Designing a nanobody against a nucleoside triphosphate pyrophosphatase

The target is a nucleoside triphosphate pyrophosphatase from Planctomycetota: MRTLWLASSSPRRRLLMENSGFQPRCVSSDLDDDLLRINDENVLATCAARAWFKAESVHDQLLSRADSDTGDDPGILVAADTLCELDGSPVGKPATKNDAEFMIRSMIARAHRTVTGVAILDRSSMERSIWCDVARVELGALSEDALHAYLESGEWRGKSGGYNLGDRINAGWPVSCHGDPATVMGLPMKRLAPALKLFMKEGASS

The starting nanobody, numbered sequentially along its chain, is: QVQLQESGGGLVQPGGSLRLSCAASGTTSKFFAMGWYRQAPGKERELVASIIAGIIINYAESVEGRFTISRDNVKNTLYLQMNSLKPEDTAMYYCRDWESKSWGQGTQVTVSS

The two are predicted to dock like this:
């Protein structure tokens, strides 16, 4: 069985892989997210590029780490980057509770997108697969009580658009998703799982 | 500390149905990532069904089409509807909260003619 590396410290990305039958070894990227700004640029291309740079960074880290020695097969590495997009632009993080309220109210009854870029690297052959998956998301009407309780909870802090979509879906918010809901959670498992099985199987045959 | 309690197990004839429930007590569970497992005598515990965020669902091949996992957000309860039960479904059934790593005590399901 080839070693599978996940270039992420996200517990939810690990859970998504485990739920699909994979057992990844997780490694955080040293890459500073501020190095790649998105500023009226192609969001899909930027998201895919960020995923690749995370994969490249972790690959370099693994070359130098003593605990990463897997003998003759350095394995398969997966990295991802997830962005929320509204009207063609990435959604920023609120500075205040009022900003968070404004952002959330701006998304009610409107479609926005979750974009997850994926990079798969076969570390033995250096073959790579880089792509994006997009899920369209609509936030339906919220009661004023639900919105105010959320804002008072403080969970909006540090979150693009003022909320984490996975958490809000789980909490019963009226979120509808067209596409792979796993993309919203950080890994597009409907497309990733079959692709990853192919990478894991191909190495086993060599 | 999340405490999980399964219920709804019992003795049923082949082809019958049961509905298992898993309720949380103690610290409020968010039920973000939940699973049903089973363990037959002399075997390892195996994943039967899983649900993430109420919408990402997977089943073991042996139960697909017969079992349905669901969650009631109002009651904070996880369910496993088991239809067309077979003798090989006989096991102790457990629920698990993956984020807290908590297990329930288990509920016995016995399928016997």
């Amino acid at each position: 069985m080839r070693t599978l590396w996940l270039a992420s410290s996200s517990p939810r990305r690990r859970l998504l892989m485990e739920n699909s039958g994979f057992q990844p070894r997780c490694v955080s990227s040293d890459l500073d997210d501020d190095l790649l700004r998105i500023n009226d640029e192609n969001v899909l291309a930027t998201c895919a590029a960020r995923a690749w740079f995370k994969a490249e960074s972790v690959h370099d880290q693994l070359l130098s780490r003593a605990d990463s020695d897997t003998g003759d097969d350095p394995g398969i590495l997966v990295a991802a980057d997830t962005l929320c997009e509204l009207d063609g632009s990435p959604v920023g993080k609120p500075a205040t509770k009022n900003d968070a309220e404004f952002m959330i109210r701006s998304m009610i009854a409107r479609a926005h997108r979750t974009v997850t870029g994926v990079a798969i690297l076969d570390r033995s052959s250096m073959e790579r697969s880089i792509w994006c998956d997009v899920a369209r998301v609509e936030l339906g009407a919220l009661s004023e009580d639900a919105l105010h309780a959320y804002l008072e909870s403080g969970e909006w802090r540090g979150k693009s658009g003022g909320y984490n979509l996975g958490d809000r879906i789980n909490a019963g918010w009226p979120v509808s998703c067209h596409g792979d809901p796993a993309t919203v959670m950080g890994l597009p498992m409907k497309r990733l799982a079959p692709a990853l099985k192919l990478f894991m199987k191909e190495g086993a045959s060599s | 500390q999340v405490q999980l309690q399964e219920s709804g197990g019992g003795l049923v004839q082949p082809g019958g149905s049961l509905r298992l429930s898993c309720a949380a007590s103690g610290t409020t569970s968010k039920f973000f990532a939940m699973g049903w497992y089973r363990q037959a005598p002399g075997k390892e515990r195996e994943l039967v069904a899983s649900i993430i965020a109420g919408i990402i669902i997977n089943y073991a091949e042996s139960v697909e089409g017969r079992f349905t996992i669901s969650r009631d957000n109002v009651k904070n309860t996880l369910y496993l509807q088991m239809n067309s039960l077979k003798p090989e479904d006989t096991a102790m059934y457990y629920c698990r909260d993956w984020e807290s790593k908590s297990w329930g005590q288990g509920t016995q399901v016995t399928v016997s003619s």

Every structure and binding outcome here is a computational prediction, and none comes from an assay.

The binder's F32, in CDR1, rests against target R12, G166, N170 and M185, and its I56, in CDR2, against target P181, A182 and M185. Do F32L and I56K make the association less stable? Yes, it is predicted to be far less stable, and the starting design remains the parent. No reliable pose emerges. Shrinking the ring or putting a charge on a nonpolar patch could each be responsible.

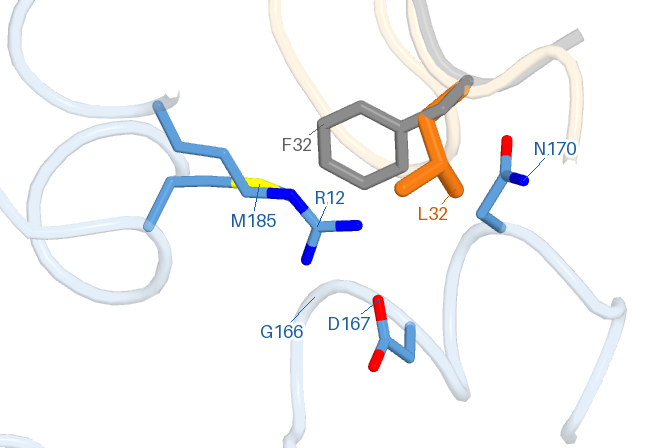
F32L laid onto the parent's pose near target R12, N170 and M185, with the old side chain gray, the new one orange and target residues blue. Throughout, dashed lines are the polar contacts of just the one model drawn; the discussion ignores those that don't recur across predictions.

Binder G54, in CDR2, only grazes target N170. Is G54F, together with F32H, an upgrade? No, it is a large predicted downgrade, and the binder cannot be placed with confidence. Histidine may be too polar, or phenylalanine too bulky for a glycine's place.

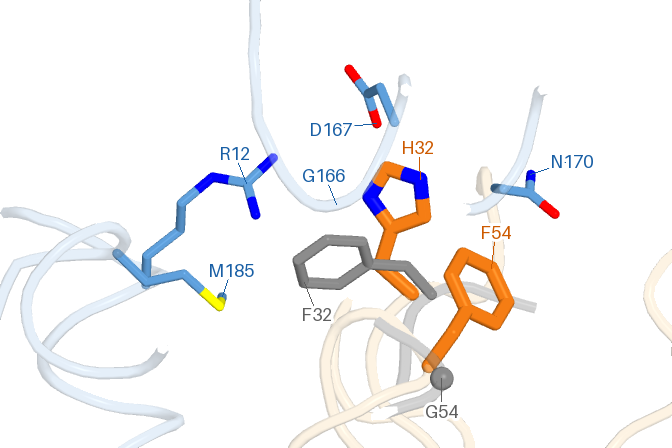
F32H and G54F, with target R12, G166, N170 and M185.

In CDR3, binder W98 lies against target L15 and N19, while S100 has no lasting contact. Do W98L and S100T compromise recognition of the target? No, predicted recognition improves, and this variant becomes the parent. L98 only brushes those two residues, and T100 stays free. Binder K101 gains a salt bridge to target E18, while binder N58 stops leaning on target N19. A smaller residue at 98 may let the loop settle differently, though neither replacement is tested alone.

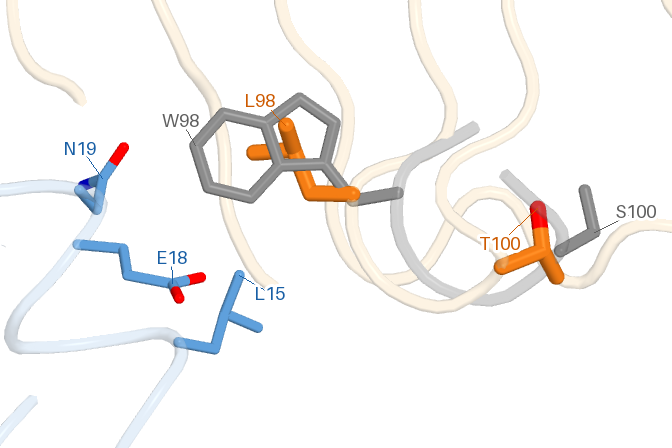
W98L and S100T, with target L15, E18 and N19.

Binder K30, in CDR1, hydrogen-bonds through its backbone to target N170. Does K30N, with the larger ring of F32W, destabilize the association? No, computed stability is about the same, so the parent stays. N30 keeps the bond, which needs no particular side chain. W32 holds target R12 and N170 but gives up G166 and M185, suggesting some latitude in how a ring sits here.

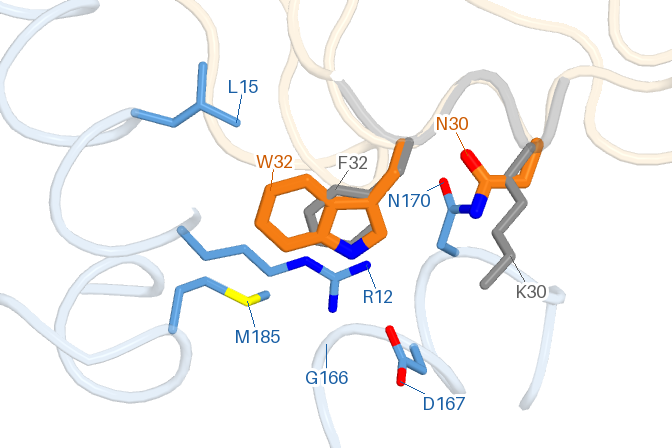
K30N and F32W, with target R12, G166, N170 and M185.

Neighboring binder F31 makes only glancing contact with target N170. Is F31L with F32W an upgrade? No, the prediction is more of a sidegrade, and neither is kept. L31 remains peripheral, and W32 meets target R12, L15 and N170. Binder N73 gains a hydrogen bond to the target's N170 backbone, but binder K101 nears the like charge of target R14, so small effects may cancel.

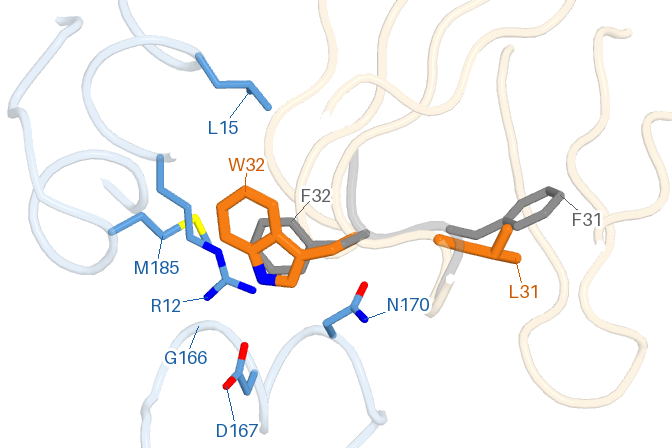
F31L and F32W, with target R12, L15 and N170.

Binder A33, also in CDR1, sits against target L15. Do A33Y and F32Y compromise recognition? Yes, modelled recognition suffers badly, with no dependable pose. A plausible cause is that tyrosine cannot fit where a methyl group sat, although F32Y may contribute.

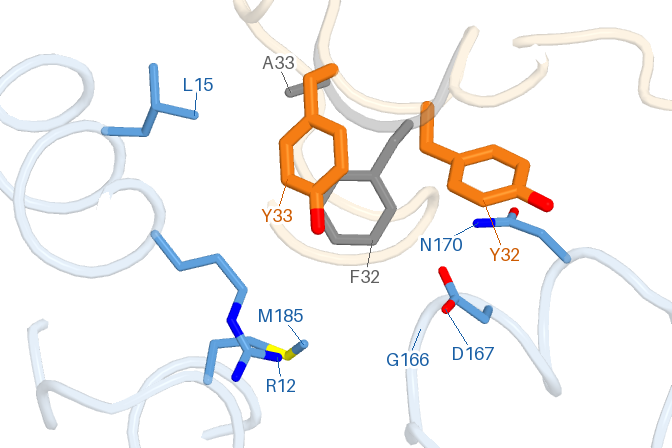
F32Y and A33Y, with target R12, L15, N170 and M185.

Binder K101 pairs with target E18, whereas S29 in CDR1 has no regular partner. Do S29F and K101E make the association less stable? Yes, predicted stability falls. F29 finds no partner either, E101 forms a salt bridge with target R14 instead, and binder I55 reaches target M185. These contacts do not readily explain the decline.

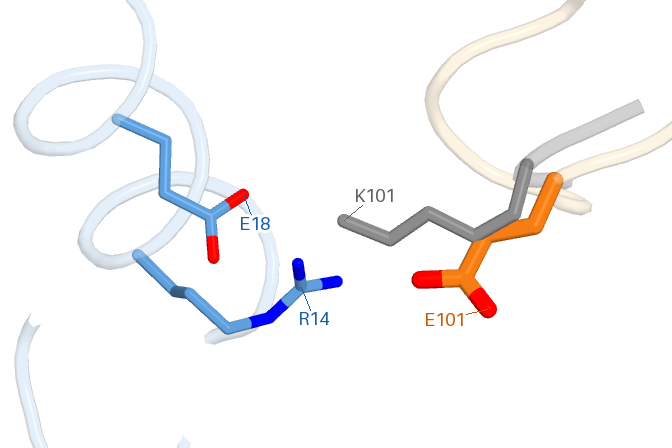
K101E, with target R14 and E18.

In CDR2, binder S50 hydrogen-bonds to target N19. Is S50R with F32Y an upgrade? No, it is computed to be a downgrade. R50 lies along target N19 and bonds to its side chain and backbone, and binder N58 bonds to it too. However, Y32 loses target M185, and binder K101 approaches target R14. The added hydrogen bonds may not repay the lost nonpolar contact and the repulsion.

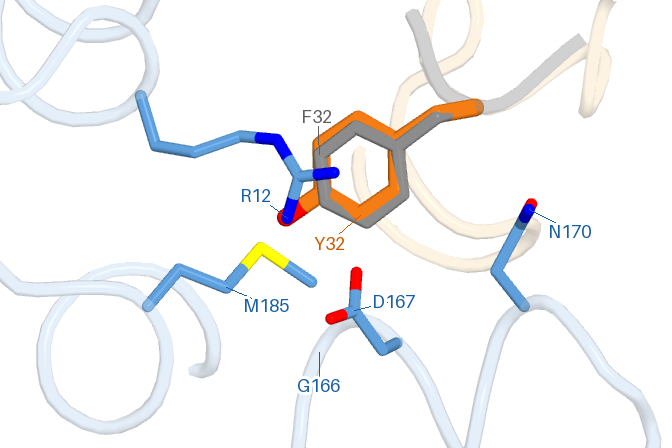
F32Y, with target R12, G166, N170 and M185.

Binder I52, in CDR2, nestles among target L15, N19 and M185. Does I52L, combined with S50R, compromise recognition? Yes, severely, according to the prediction. L52 retains only target N19, to which binder R50 and N58 hydrogen-bond. Binder A33 loses target L15, and binder K101 leaves target E18 for the vicinity of R14. Since the previous variant also carries S50R and suffers less, isoleucine's branching may matter here.

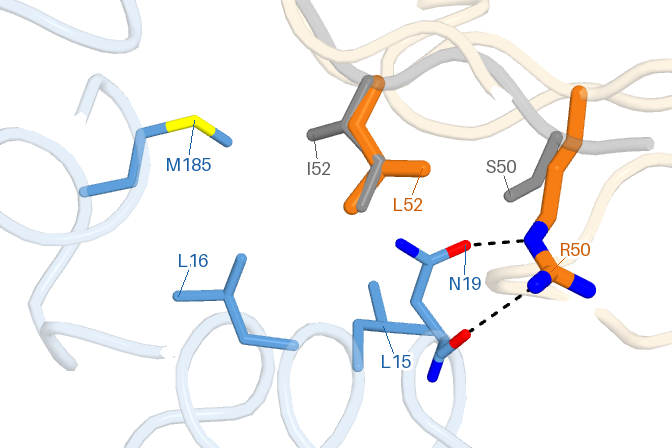
S50R and I52L, with target L15, L16, N19 and M185.

Consider again binder F31, at the edge of target N170, and binder S50, bonded to target N19. Do F31G and S50M destabilize the association? No, expected stability is about level, and the parent stands. M50 trades the hydrogen bond for packing. Binder K30 gains a salt bridge to target E155, and binder I52 and I55 reach target L16 and M185, respectively. Binder A33 and K101 lose their hold on target L15 and E18, so gains and losses seem to balance.

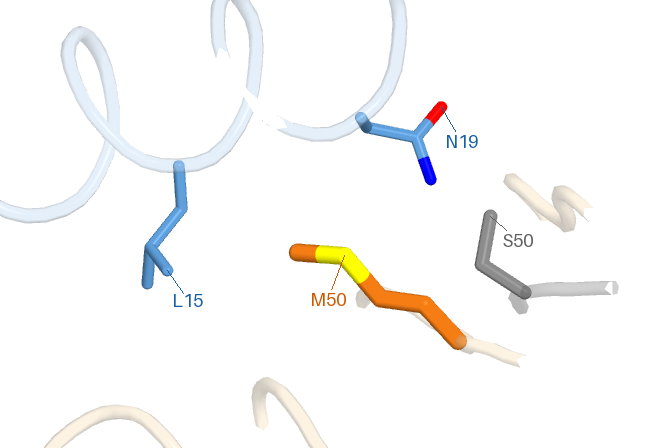
S50M, with target L15 and N19.

In CDR2, binder I55 touches target I169 and P181, while binder I57 makes no persistent contact. Are I55V and I57P an upgrade? Yes, a predicted upgrade, and both pass into the new parent. V55 keeps target I169, and P57 skims target N19. Binder I52 gains target L16, binder A53 gains target N170, and binder N73 bonds to the target's I169 backbone. The salt bridges of binder E99 and K101 disappear, as does F32's contact with target G166. Proline's rigidity and valine's smaller size may together seat CDR2 more snugly.

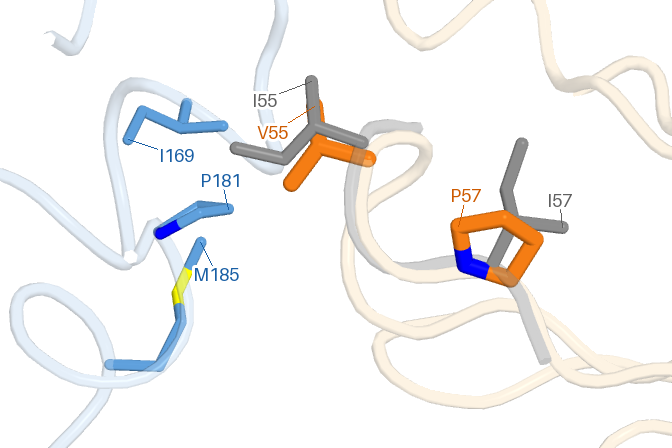
I55V and I57P, with target I169, P181 and M185.

Binder F32 now contacts target R12, L15, N170 and M185, and binder I56 covers target P181 and A182. Do F32W and I56L compromise recognition? Yes, predicted recognition is much poorer. Both positions keep their partners, and L56 adds a backbone hydrogen bond to target N19, but binder A53, V55 and N73 lose contacts with target I169 and N170. F32W was tolerated earlier, so suspicion falls on I56L shifting the loop, though the parent has since changed.

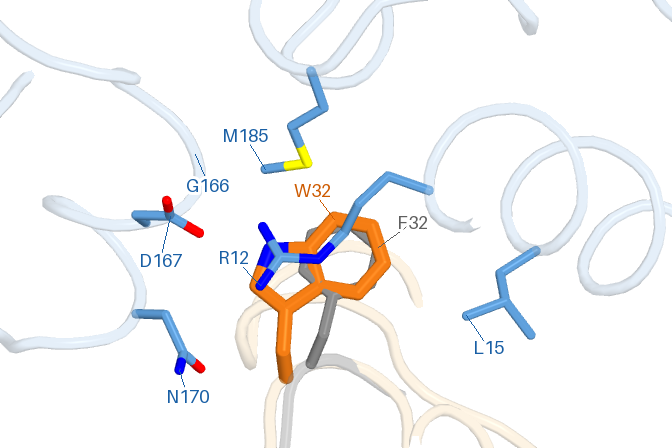
F32W, with target R12, L15, N170 and M185.

Binder I52 lies against target L15, L16 and N19, and binder A53 against target N170 and M185. Do I52M and A53V make the association less stable? Yes, far less stable in the model, which yields no trustworthy pose. A longer chain at 52 or added bulk at 53 may disrupt a close fit.

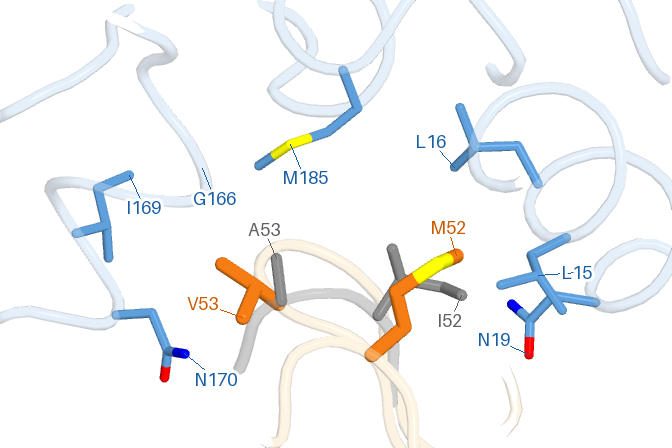
I52M and A53V, with target L15, L16, N19, N170 and M185.

Binder P57 scarcely reaches target N19. Is P57F with F32Y an upgrade? No, a steep downgrade is predicted. F57 has no stable contact, and Y32 exchanges target L15 and M185 for G166. Binder E99 regains its salt bridge to target R12, but binder I52, A53 and N73 lose their recent gains. That fits a role for proline in shaping CDR2, although tyrosine's hydroxyl may also hurt.

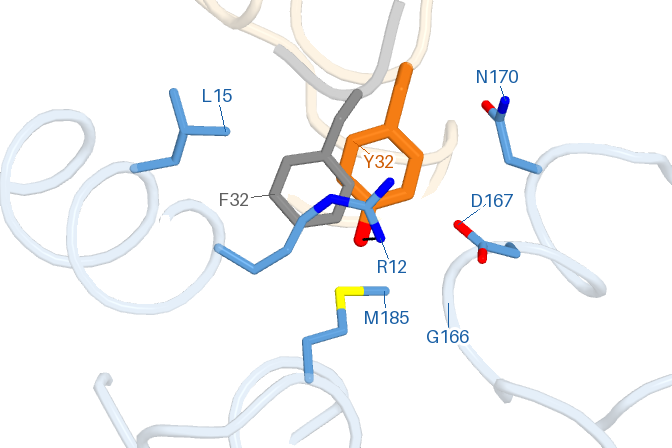
F32Y, with target R12, L15, G166, N170 and M185.

Binder I52 and I56 rest on the target helices bearing L15 and P181, respectively. Do I52N and I56W compromise recognition? Yes, computed recognition drops sharply, and no pose is convincing. Asparagine probably suits the target's leucines poorly, and tryptophan may be too large.

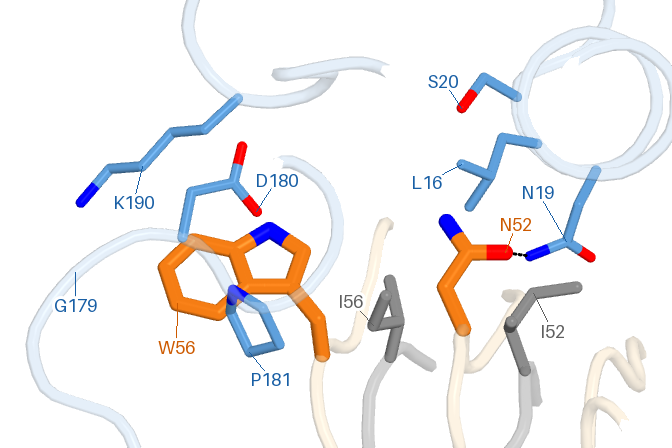
I52N and I56W, with target L16, N19, D180 and P181.

Return to binder F32, with its four target partners, and binder P57, just within reach of target N19. Do F32H and P57S destabilize the association? Yes, predicted stability is far lower, leaving the pose unresolved. A more polar ring, a looser CDR2 or both could account for it.

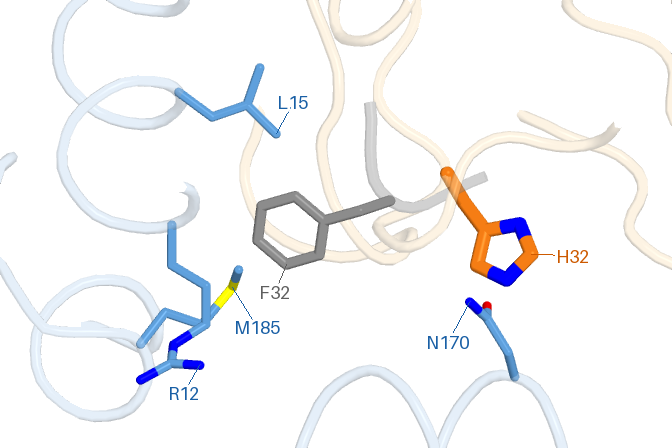
F32H, with target R12, L15, N170 and M185.

The best design carries I55V, I57P, W98L and S100T. Its interface is modelled with confidence, and it is predicted to bind far better than the starting nanobody.

Its sequence is: QVQLQESGGGLVQPGGSLRLSCAASGTTSKFFAMGWYRQAPGKERELVASIIAGVIPNYAESVEGRFTISRDNVKNTLYLQMNSLKPEDTAMYYCRDLETKSWGQGTQVTVSS

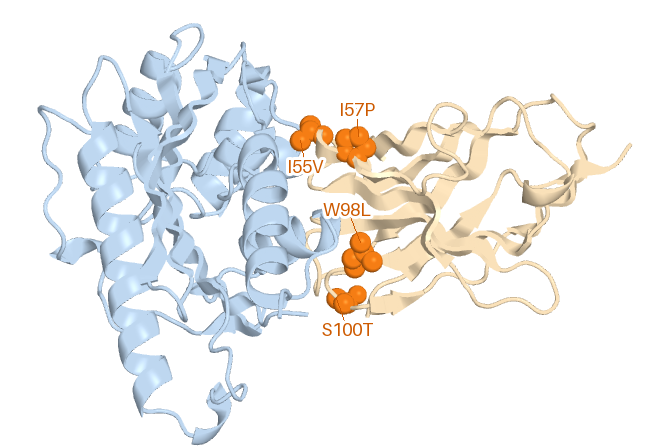
The final complex, with the target pale blue, the binder pale orange and side chains that differ from the start as orange spheres.

What, then, does this target want? The predictions favor a closely fitted, largely nonpolar surface built from CDR1 and CDR2. They favor phenylalanine at binder position 32, against target R12, L15, N170 and M185, and isoleucines at 52 and 56, against the target's L15 and P181 helices. Small alanines at 33 and 53, and valine at 55 paired with proline at 57, complete that surface. Around it, the binder's K30 backbone and framework residues R71 and N73 hydrogen-bond to target N170 or I169, while binder S50 and N58 bond to target N19. In CDR3, leucine at 98 with threonine at 100 is preferred despite making little contact.

Because the replacements come in pairs, lessons about single positions remain inferences. The binder's side chains at 30 and 31 appear forgiving. The predictions disfavor variants with histidine, leucine or tyrosine at 32, added bulk at 33, 53 or 54, arginine at 50, or even similar substitutes for I52 and I56. They generally favor preserving the packing over adding hydrogen bonds or salt bridges at its expense.